Side-chain changes in a minibinder for a DUF3828 protein

The target is a DUF3828 domain-containing protein from Chryseobacterium.

Target sequence: MKQVFFYLSIFLLFTSCIKNEPKPKALEADTEIAQKVKTLYATYGKSSDVIYNKPIPKDLFSPELEKTFQEAIDASKADIEKVKKSDHPTDKPLLMEGSIFTSLYEGYTTYKIKSVQLMGTKPVGMTADVTIDFENSQVSPKITWSDTVHLVNTLDSGWKVDNITFSEKFGGKNDLKSNLQSFISGAKK

Starting binder sequence: VKVVVSSEDADELYRLFRADRAAYLARARELVERGELTIFVSGERSLDEIFEAAARAIERALR

Predicted complex (target, then binder):
């Protein structure tokens, strides 16, 4: 019996209204998934200025995503300087604007982690898909959506953000890597 | 909690969970890394909580 999928549809309702403050656990690998997601949105969730004004935090992104994101930043900075020196210095340069780490351009007011799916990545490592429920209540009616943050932990290097799959609710491109690659390609034109 | 695992691996994980929690954790982690165990949990959970929830779900199904 090699291919019997044992599908347990049991939802464990946690009653984790823990009255005491959760002690910060020692930073074990198992608590890092949620912490990386929270660091992502604490760093980039409120202002696009951080993208241009501070270096990318170490150990937040996978090497591939960090390289792509840095390339997009560099392309944008180069275009800003190109436009400033052009015959039309008031033209709008190529910029990463709005919230690029979540689906809604205008960003969010609050979010929560809805679920975690833990699985493997071949040849070695684990992946975690974290579903995030967002809300923007600064508009009426309020807007809600869900994104999925994809994390990898390769060779016990620690959990790192590798991509984000965006909600199909708003149309357009479906993930962060593809959006960054399109931005870079557009800068080369 | 949803768990996708072969019946053979579920039996092994069940025995380990009852006998030796450290051995269970090590084996379950290995099966996840091989793509032979997938675990879905609601809410914000630590890795240890994810593996514990999986063990309890397997135990419930095989009891």
């Amino acid at each position: 019996m090699k291919q019997v999928f044992f599908y347990l549809s049991i939802f464990l309702l946690f009653t984790s209204c823990i009255k005491n403050e959760p002690k910060p656990k020692a930073l074990e690998a198992d608590t890092e998934i949620a912490q990386k997601v929270k660091t992502l949105y604490a760093t980039y969730g409120k202002s696009s200025d951080v993208i241009y004004n501070k270096p990318i935090p170490k150990d937040l992104f996978s090497p591939e995503l960090e390289k792509t994101f840095q390339e997009a930043i560099d392309a944008s900075k180069a275009d800003i300087e190109k436009v400033k020196k052009s015959d039309h210095p008031t033209d709008k340069p190529l910029l990463m604007e709005g919230s690029i780490f979540t689906s809604l351009y205008e960003g969010y007011t609050t979010y929560k982690i809805k679920s975690v799916q833990l699985m493997g990545t071949k040849p070695v490592g684990m992946t975690a898909d974290v579903t995030i429920d967002f809300e923007n209540s600064q508009v009426s009616p309020k807007i809600t959506w869900s994104d999925t943050v994809h994390l990898v932990n390769t060779l016990d290097s620690g959990w790192k953000v590798d991509n984000i799959t965006f909600s199909e609710k708003f149309g357009g491109k479906n993930d962060l890597k593809s959006n960054l690659q399109s931005f870079i390609s557009g800068a080369k034109k | 909690v949803k768990v996708v695992v072969s019946s053979e691996d579920a039996d092994e994980l069940y025995r380990l969970f009852r006998a030796d929690r450290a051995a269970y954790l090590a084996r379950a982690r290995e099966l996840v890394e091989r793509g032979e165990l997938t675990i879905f949990v609601s809410g914000e959970r630590s890795l240890d909580e994810i593996f514990e929830a999986a063990a309890r779900a397997i135990e419930r199904a095989l009891r």

All structures and binding effects described here come from calculation, not from measurement.

1. With the starting binder as the baseline, what does L47->K in its third helix do? Predicted binding is much weaker. L47 lies against target L118 and D30 and shares a backbone hydrogen bond with D30, whereas the lysine variant cannot be placed reliably on the target. A likely reason is that a charged side chain is a poor partner for the nonpolar L118. The baseline keeps leucine.

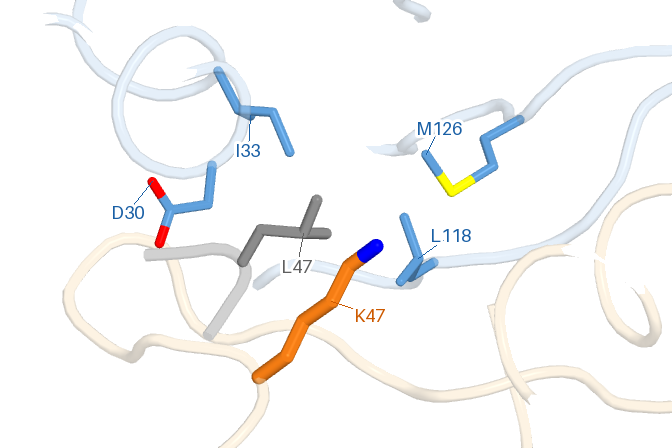
L47->K laid onto the baseline pose, with the old side chain gray, the new one orange and target D30, I33, L118 and M126 blue. Dashes in these pictures mark polar contacts in a single prediction; the text goes by what most predictions agree on, which may be fewer bonds.

2. How does V3->F, in the binder's first strand, fare? The calculation disfavors it. V3 only grazes target F6, and with phenylalanine the binding arrangement becomes uncertain. So slight a contact does little to explain the loss, though the larger ring may fit poorly within the binder. Valine stays.

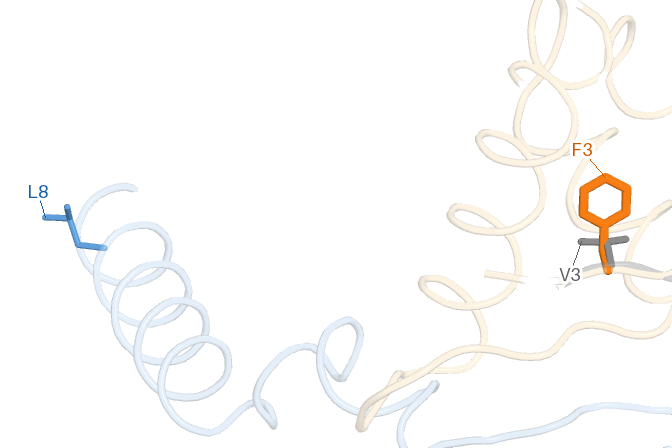
V3->F shown with target L8.

3. What follows from F40->T in the binder's second strand? Predicted binding becomes much stronger. F40 rests against target S115, while T40 lies against target Q117 and forms a hydrogen bond with it. The binder's backbone pairs with a target strand here, and threonine plausibly helps twice: its branched shape suits a strand, and its hydroxyl suits the glutamine amide across the pairing. This variant becomes the baseline.

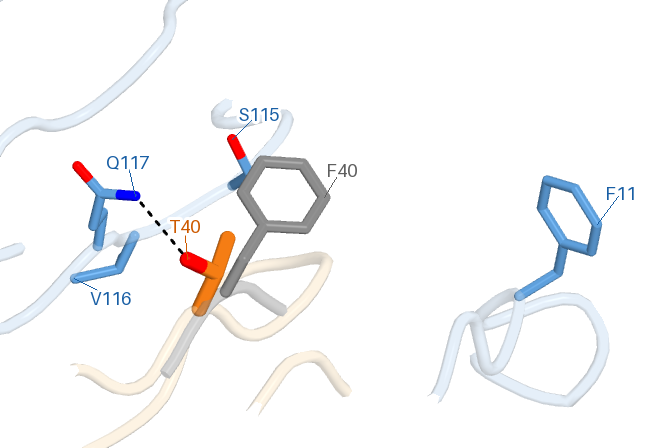
F40->T shown with target F11, S115, V116 and Q117.

4. Does Y14->L, in the binder's first helix, make a difference? Yes, the calculation favors it. Neither residue keeps a steady contact with the target, so the interface offers no explanation. Leucine is a good helix former and may help the binder hold its shape. The change joins T40 in the baseline.

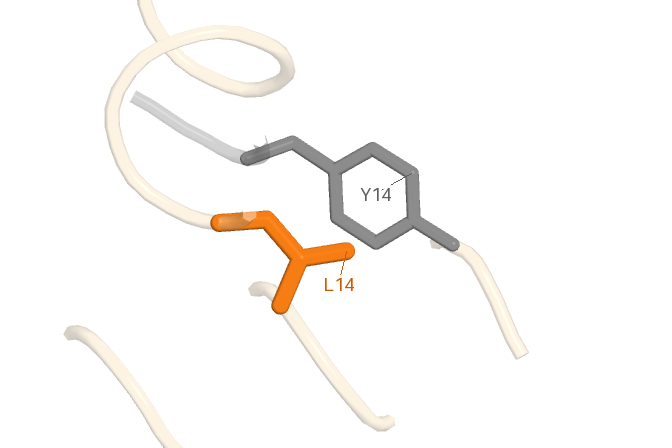
Y14->L, with no target residue near enough to draw.

5. What is the effect of R29->G in the binder's second helix? It leaves predicted binding much weaker. R29 leans on target M126 and forms a salt bridge with target D156, but glycine only brushes M126. The binder shifts, and its E33 comes to rest against M126. The lost contacts need not be the cause, since glycine's flexibility could loosen the helix itself. The change is dropped.

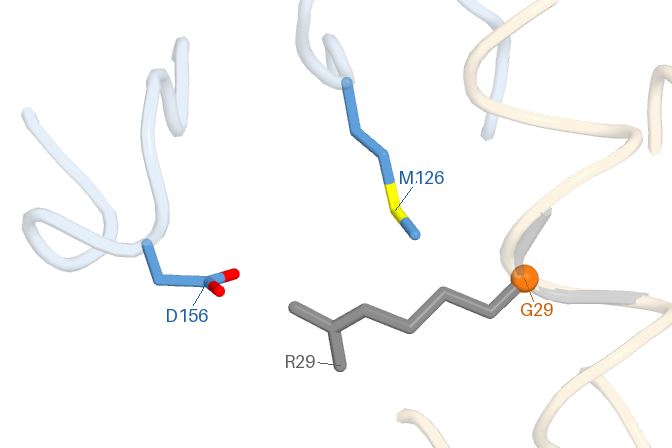
R29->G shown with target M126 and D156.

6. How does the binder respond to S42->P in its second strand? Predicted binding is about the same. Serine and proline both make only glancing contact with target K114 and S115, although the binder's position shifts. Proline often disrupts strands because it lacks a backbone NH, but here the hydrogen bonds to the target come from the neighbors, binder V41 and G43, which may explain the tolerance. The baseline retains serine.

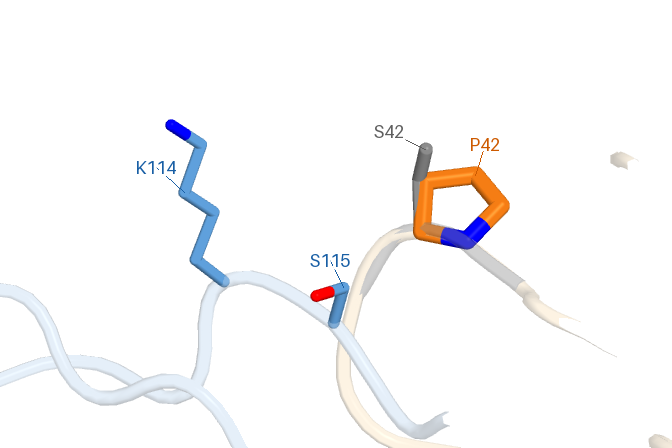
S42->P shown with target K114 and S115.

7. What does D48->S do in the binder's third helix? The result is stronger predicted binding. D48 sits close to the like-charged target D30 in the starting design and has no steady target contact in the current baseline. S48 hydrogen-bonds to D30 through both its backbone and its side chain, and the binder shifts. Replacing a negative charge with a small hydrogen-bond donor probably lets this end of the helix settle against the aspartate. S48 is carried forward with T40 and L14.

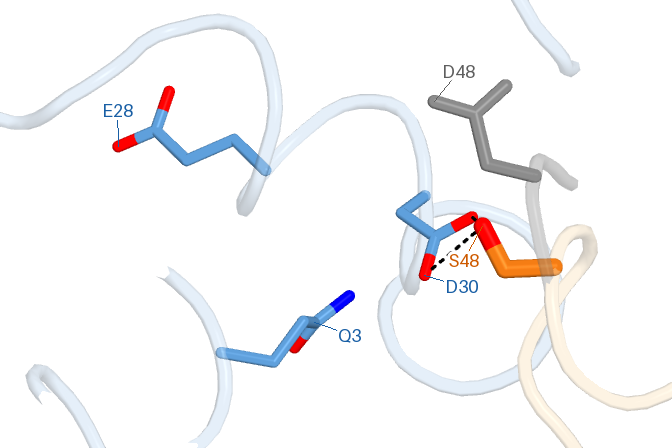
D48->S shown with target Q3, E28 and D30.

8. Does T38->V, in the binder's second strand, matter? The calculation has no clear preference. T38 rests on target Q117; valine keeps that contact and adds target M119, while binder V41 gains packing against target V116. Threonine and valine have nearly the same shape, which suggests that the hydroxyl is dispensable here. The added contacts bring no evident benefit, and threonine remains.

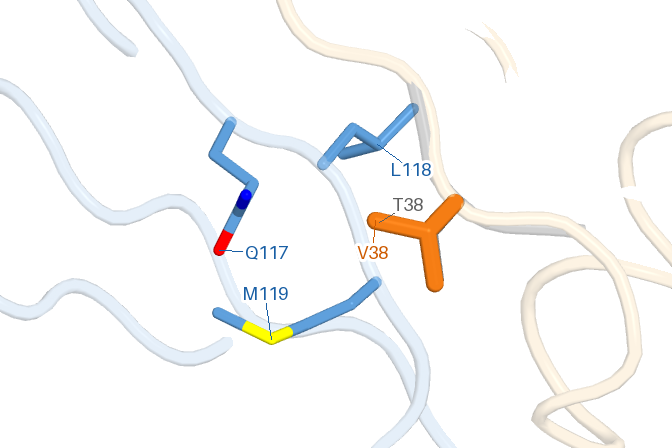
T38->V shown with target Q117, L118 and M119.

9. What comes of V41->Q, farther along the same strand? Predicted binding is weaker. Both residues make a backbone hydrogen bond with target V116, but in the variant the salt bridge between binder R29 and target D156 disappears. That loss may be incidental: a long, polar glutamine probably suits the strand and the nonpolar V116 less well than valine does. The baseline is unchanged.

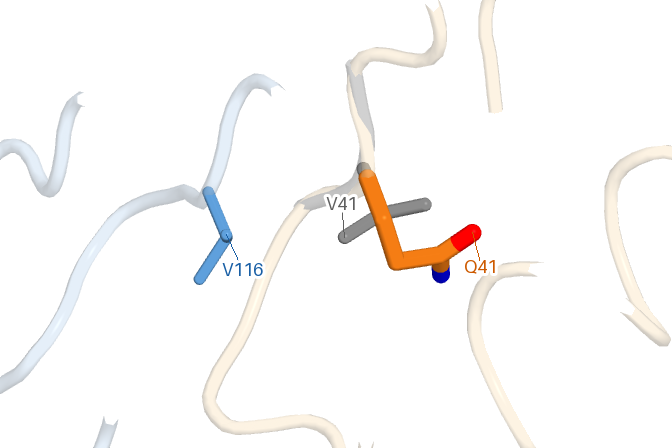
V41->Q shown with target V116.

10. How does I39->Y, also in that strand, compare with the baseline? It is heavily disfavored by the calculation. I39 pairs its backbone with target L118, and the tyrosine variant has no dependable bound arrangement. Tyrosine could in principle make the same backbone bond, so the likelier trouble is that its bulky ring disturbs the packing that holds the strand in place. Isoleucine is kept.

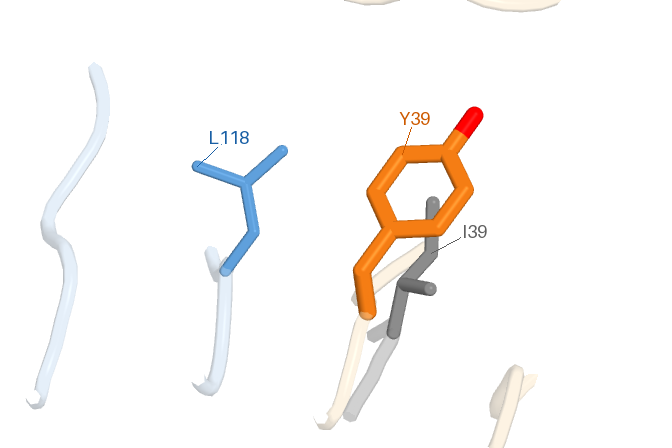
I39->Y laid onto the baseline pose, shown with target L118.

11. What happens with R29->M, back in the binder's second helix? Predicted binding hardly moves. Methionine makes no lasting target contact, giving up both the packing on target M126 and the salt bridge with target D156. Those contacts therefore seem dispensable, and the large loss in round 5 more likely reflects glycine's effect on the helix, a structure that arginine and methionine both support. The baseline continues with arginine.

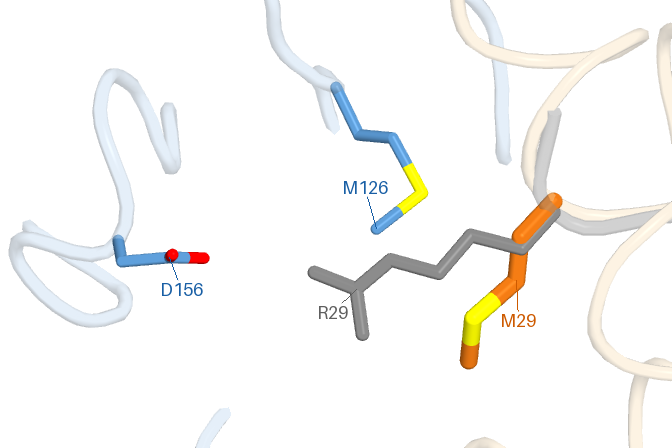
R29->M shown with target M126 and D156.

12. Does V5->L, in the loop after the binder's first strand, alter the prediction? It is neither favored nor disfavored. Neither residue has a steady hold on the target, so exchanging one nonpolar side chain for another plausibly matters little. Binder V41 gains packing against target V116, as in round 8, again without clear benefit. The change is not kept.

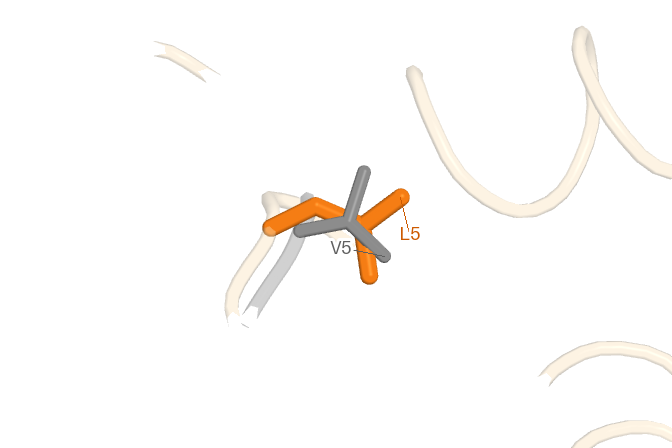
V5->L, with no target residue near enough to draw.

13. What does G43->Q do in the loop after the binder's second strand? Much weaker binding is predicted. G43 forms a backbone hydrogen bond with target K114 at the end of the strand pairing, and with glutamine the calculation finds no convincing placement for the binder. Glycine may be needed because it fits tight spaces and adopts backbone angles that other residues resist. It stays in the baseline.

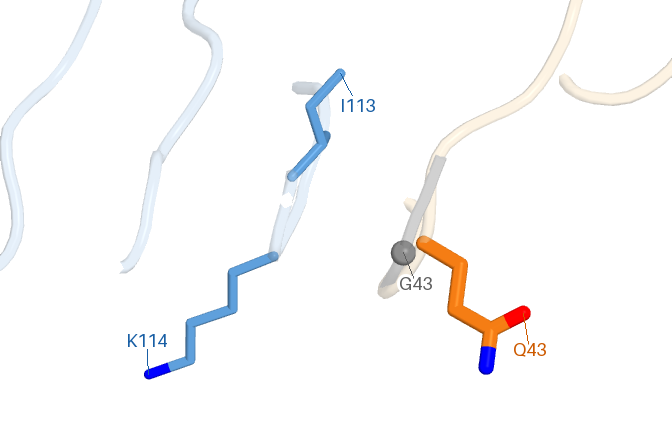
G43->Q shown with target I113 and K114.

14. How does L47->R fare in the binder's third helix? The calculation strongly disfavors it. Arginine keeps the backbone hydrogen bond with target D30 but lies against D30 instead of target L118, while binder E33 moves from target G125 to M126. Together with lysine in round 1, this suggests that the position needs nonpolar packing, which a positive charge cannot replace even beside an aspartate. Leucine is retained.

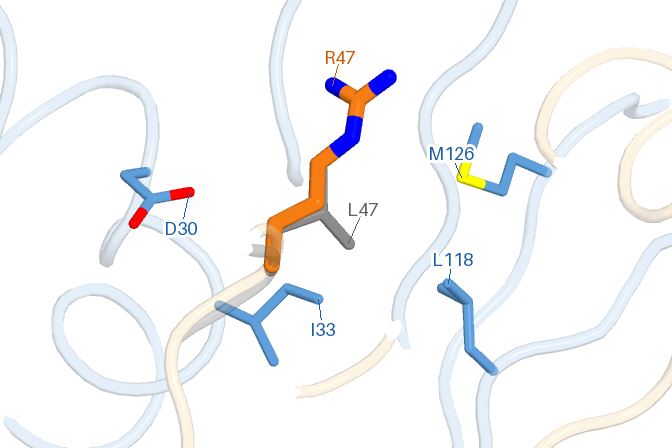
L47->R shown with target D30, I33, L118 and M126.

15. What is the effect of S7->D in the binder's first helix? Predicted binding is essentially unchanged. Neither serine nor aspartate touches the target consistently, so the new charge presumably has little there to attract or repel. The baseline keeps serine.

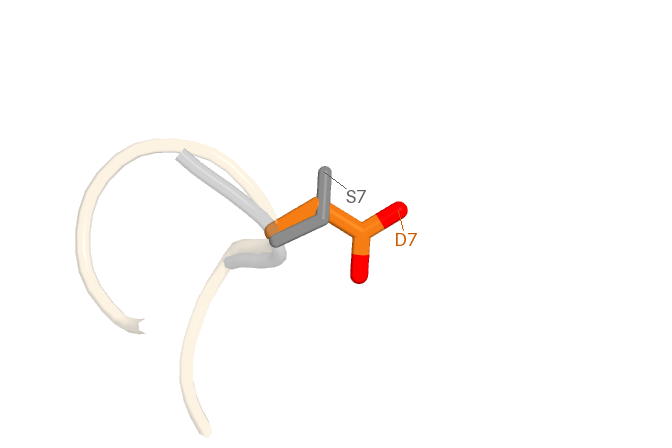
S7->D, with no target residue near enough to draw.

The best design overall is the baseline reached in round 7. It carries Y14->L/F40->T/D48->S, its predicted binding is much stronger than that of the start, and its interface is modelled with confidence.

Final binder sequence: VKVVVSSEDADELLRLFRADRAAYLARARELVERGELTITVSGERSLSEIFEAAARAIERALR

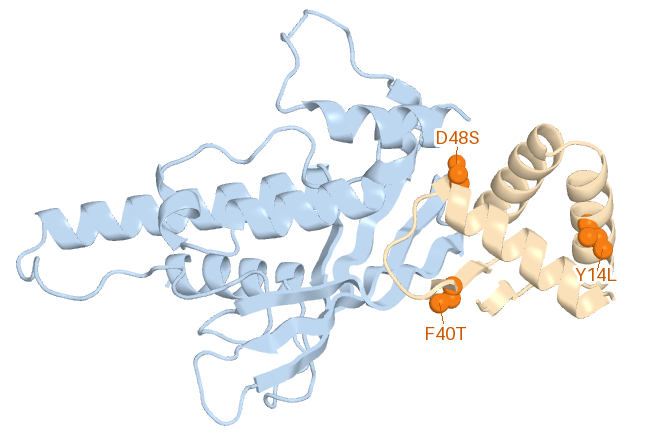
The whole final complex, with the target pale blue, the binder pale orange and the side chains changed by Y14->L/F40->T/D48->S as orange spheres.

The predictions favor a binder that pairs a strand with this target, using the backbones of binder I39, V41 and G43 to bond with target L118, V116 and K114, respectively. Among the residues tried, they prefer branched, nonpolar side chains at binder positions 39 and 41, glycine at 43, and a threonine at 40 that can hydrogen-bond to target Q117. Aromatic rings at 39 or 40 and glutamine at 41 or 43 are disfavored.

Beside the strand, the predictions favor nonpolar cover for target L118 and neutral hydrogen-bond donors for target D30. Binder L47 supplies the cover along with V32, I50 and F51, while binder S46 and S48 supply the donors. Binder E44 adds a salt bridge with target K38. Of these positions only 47 and 48 are varied, and the results argue against a positive charge at 47 or a negative one at 48.

Elsewhere in the binder, the calculation prefers leucine to tyrosine at 14, away from the target, and is indifferent to the changes tried at 5, 7, 38 and 42. At 29 it accepts a helix-friendly side chain with or without a salt bridge, but strongly disfavors glycine.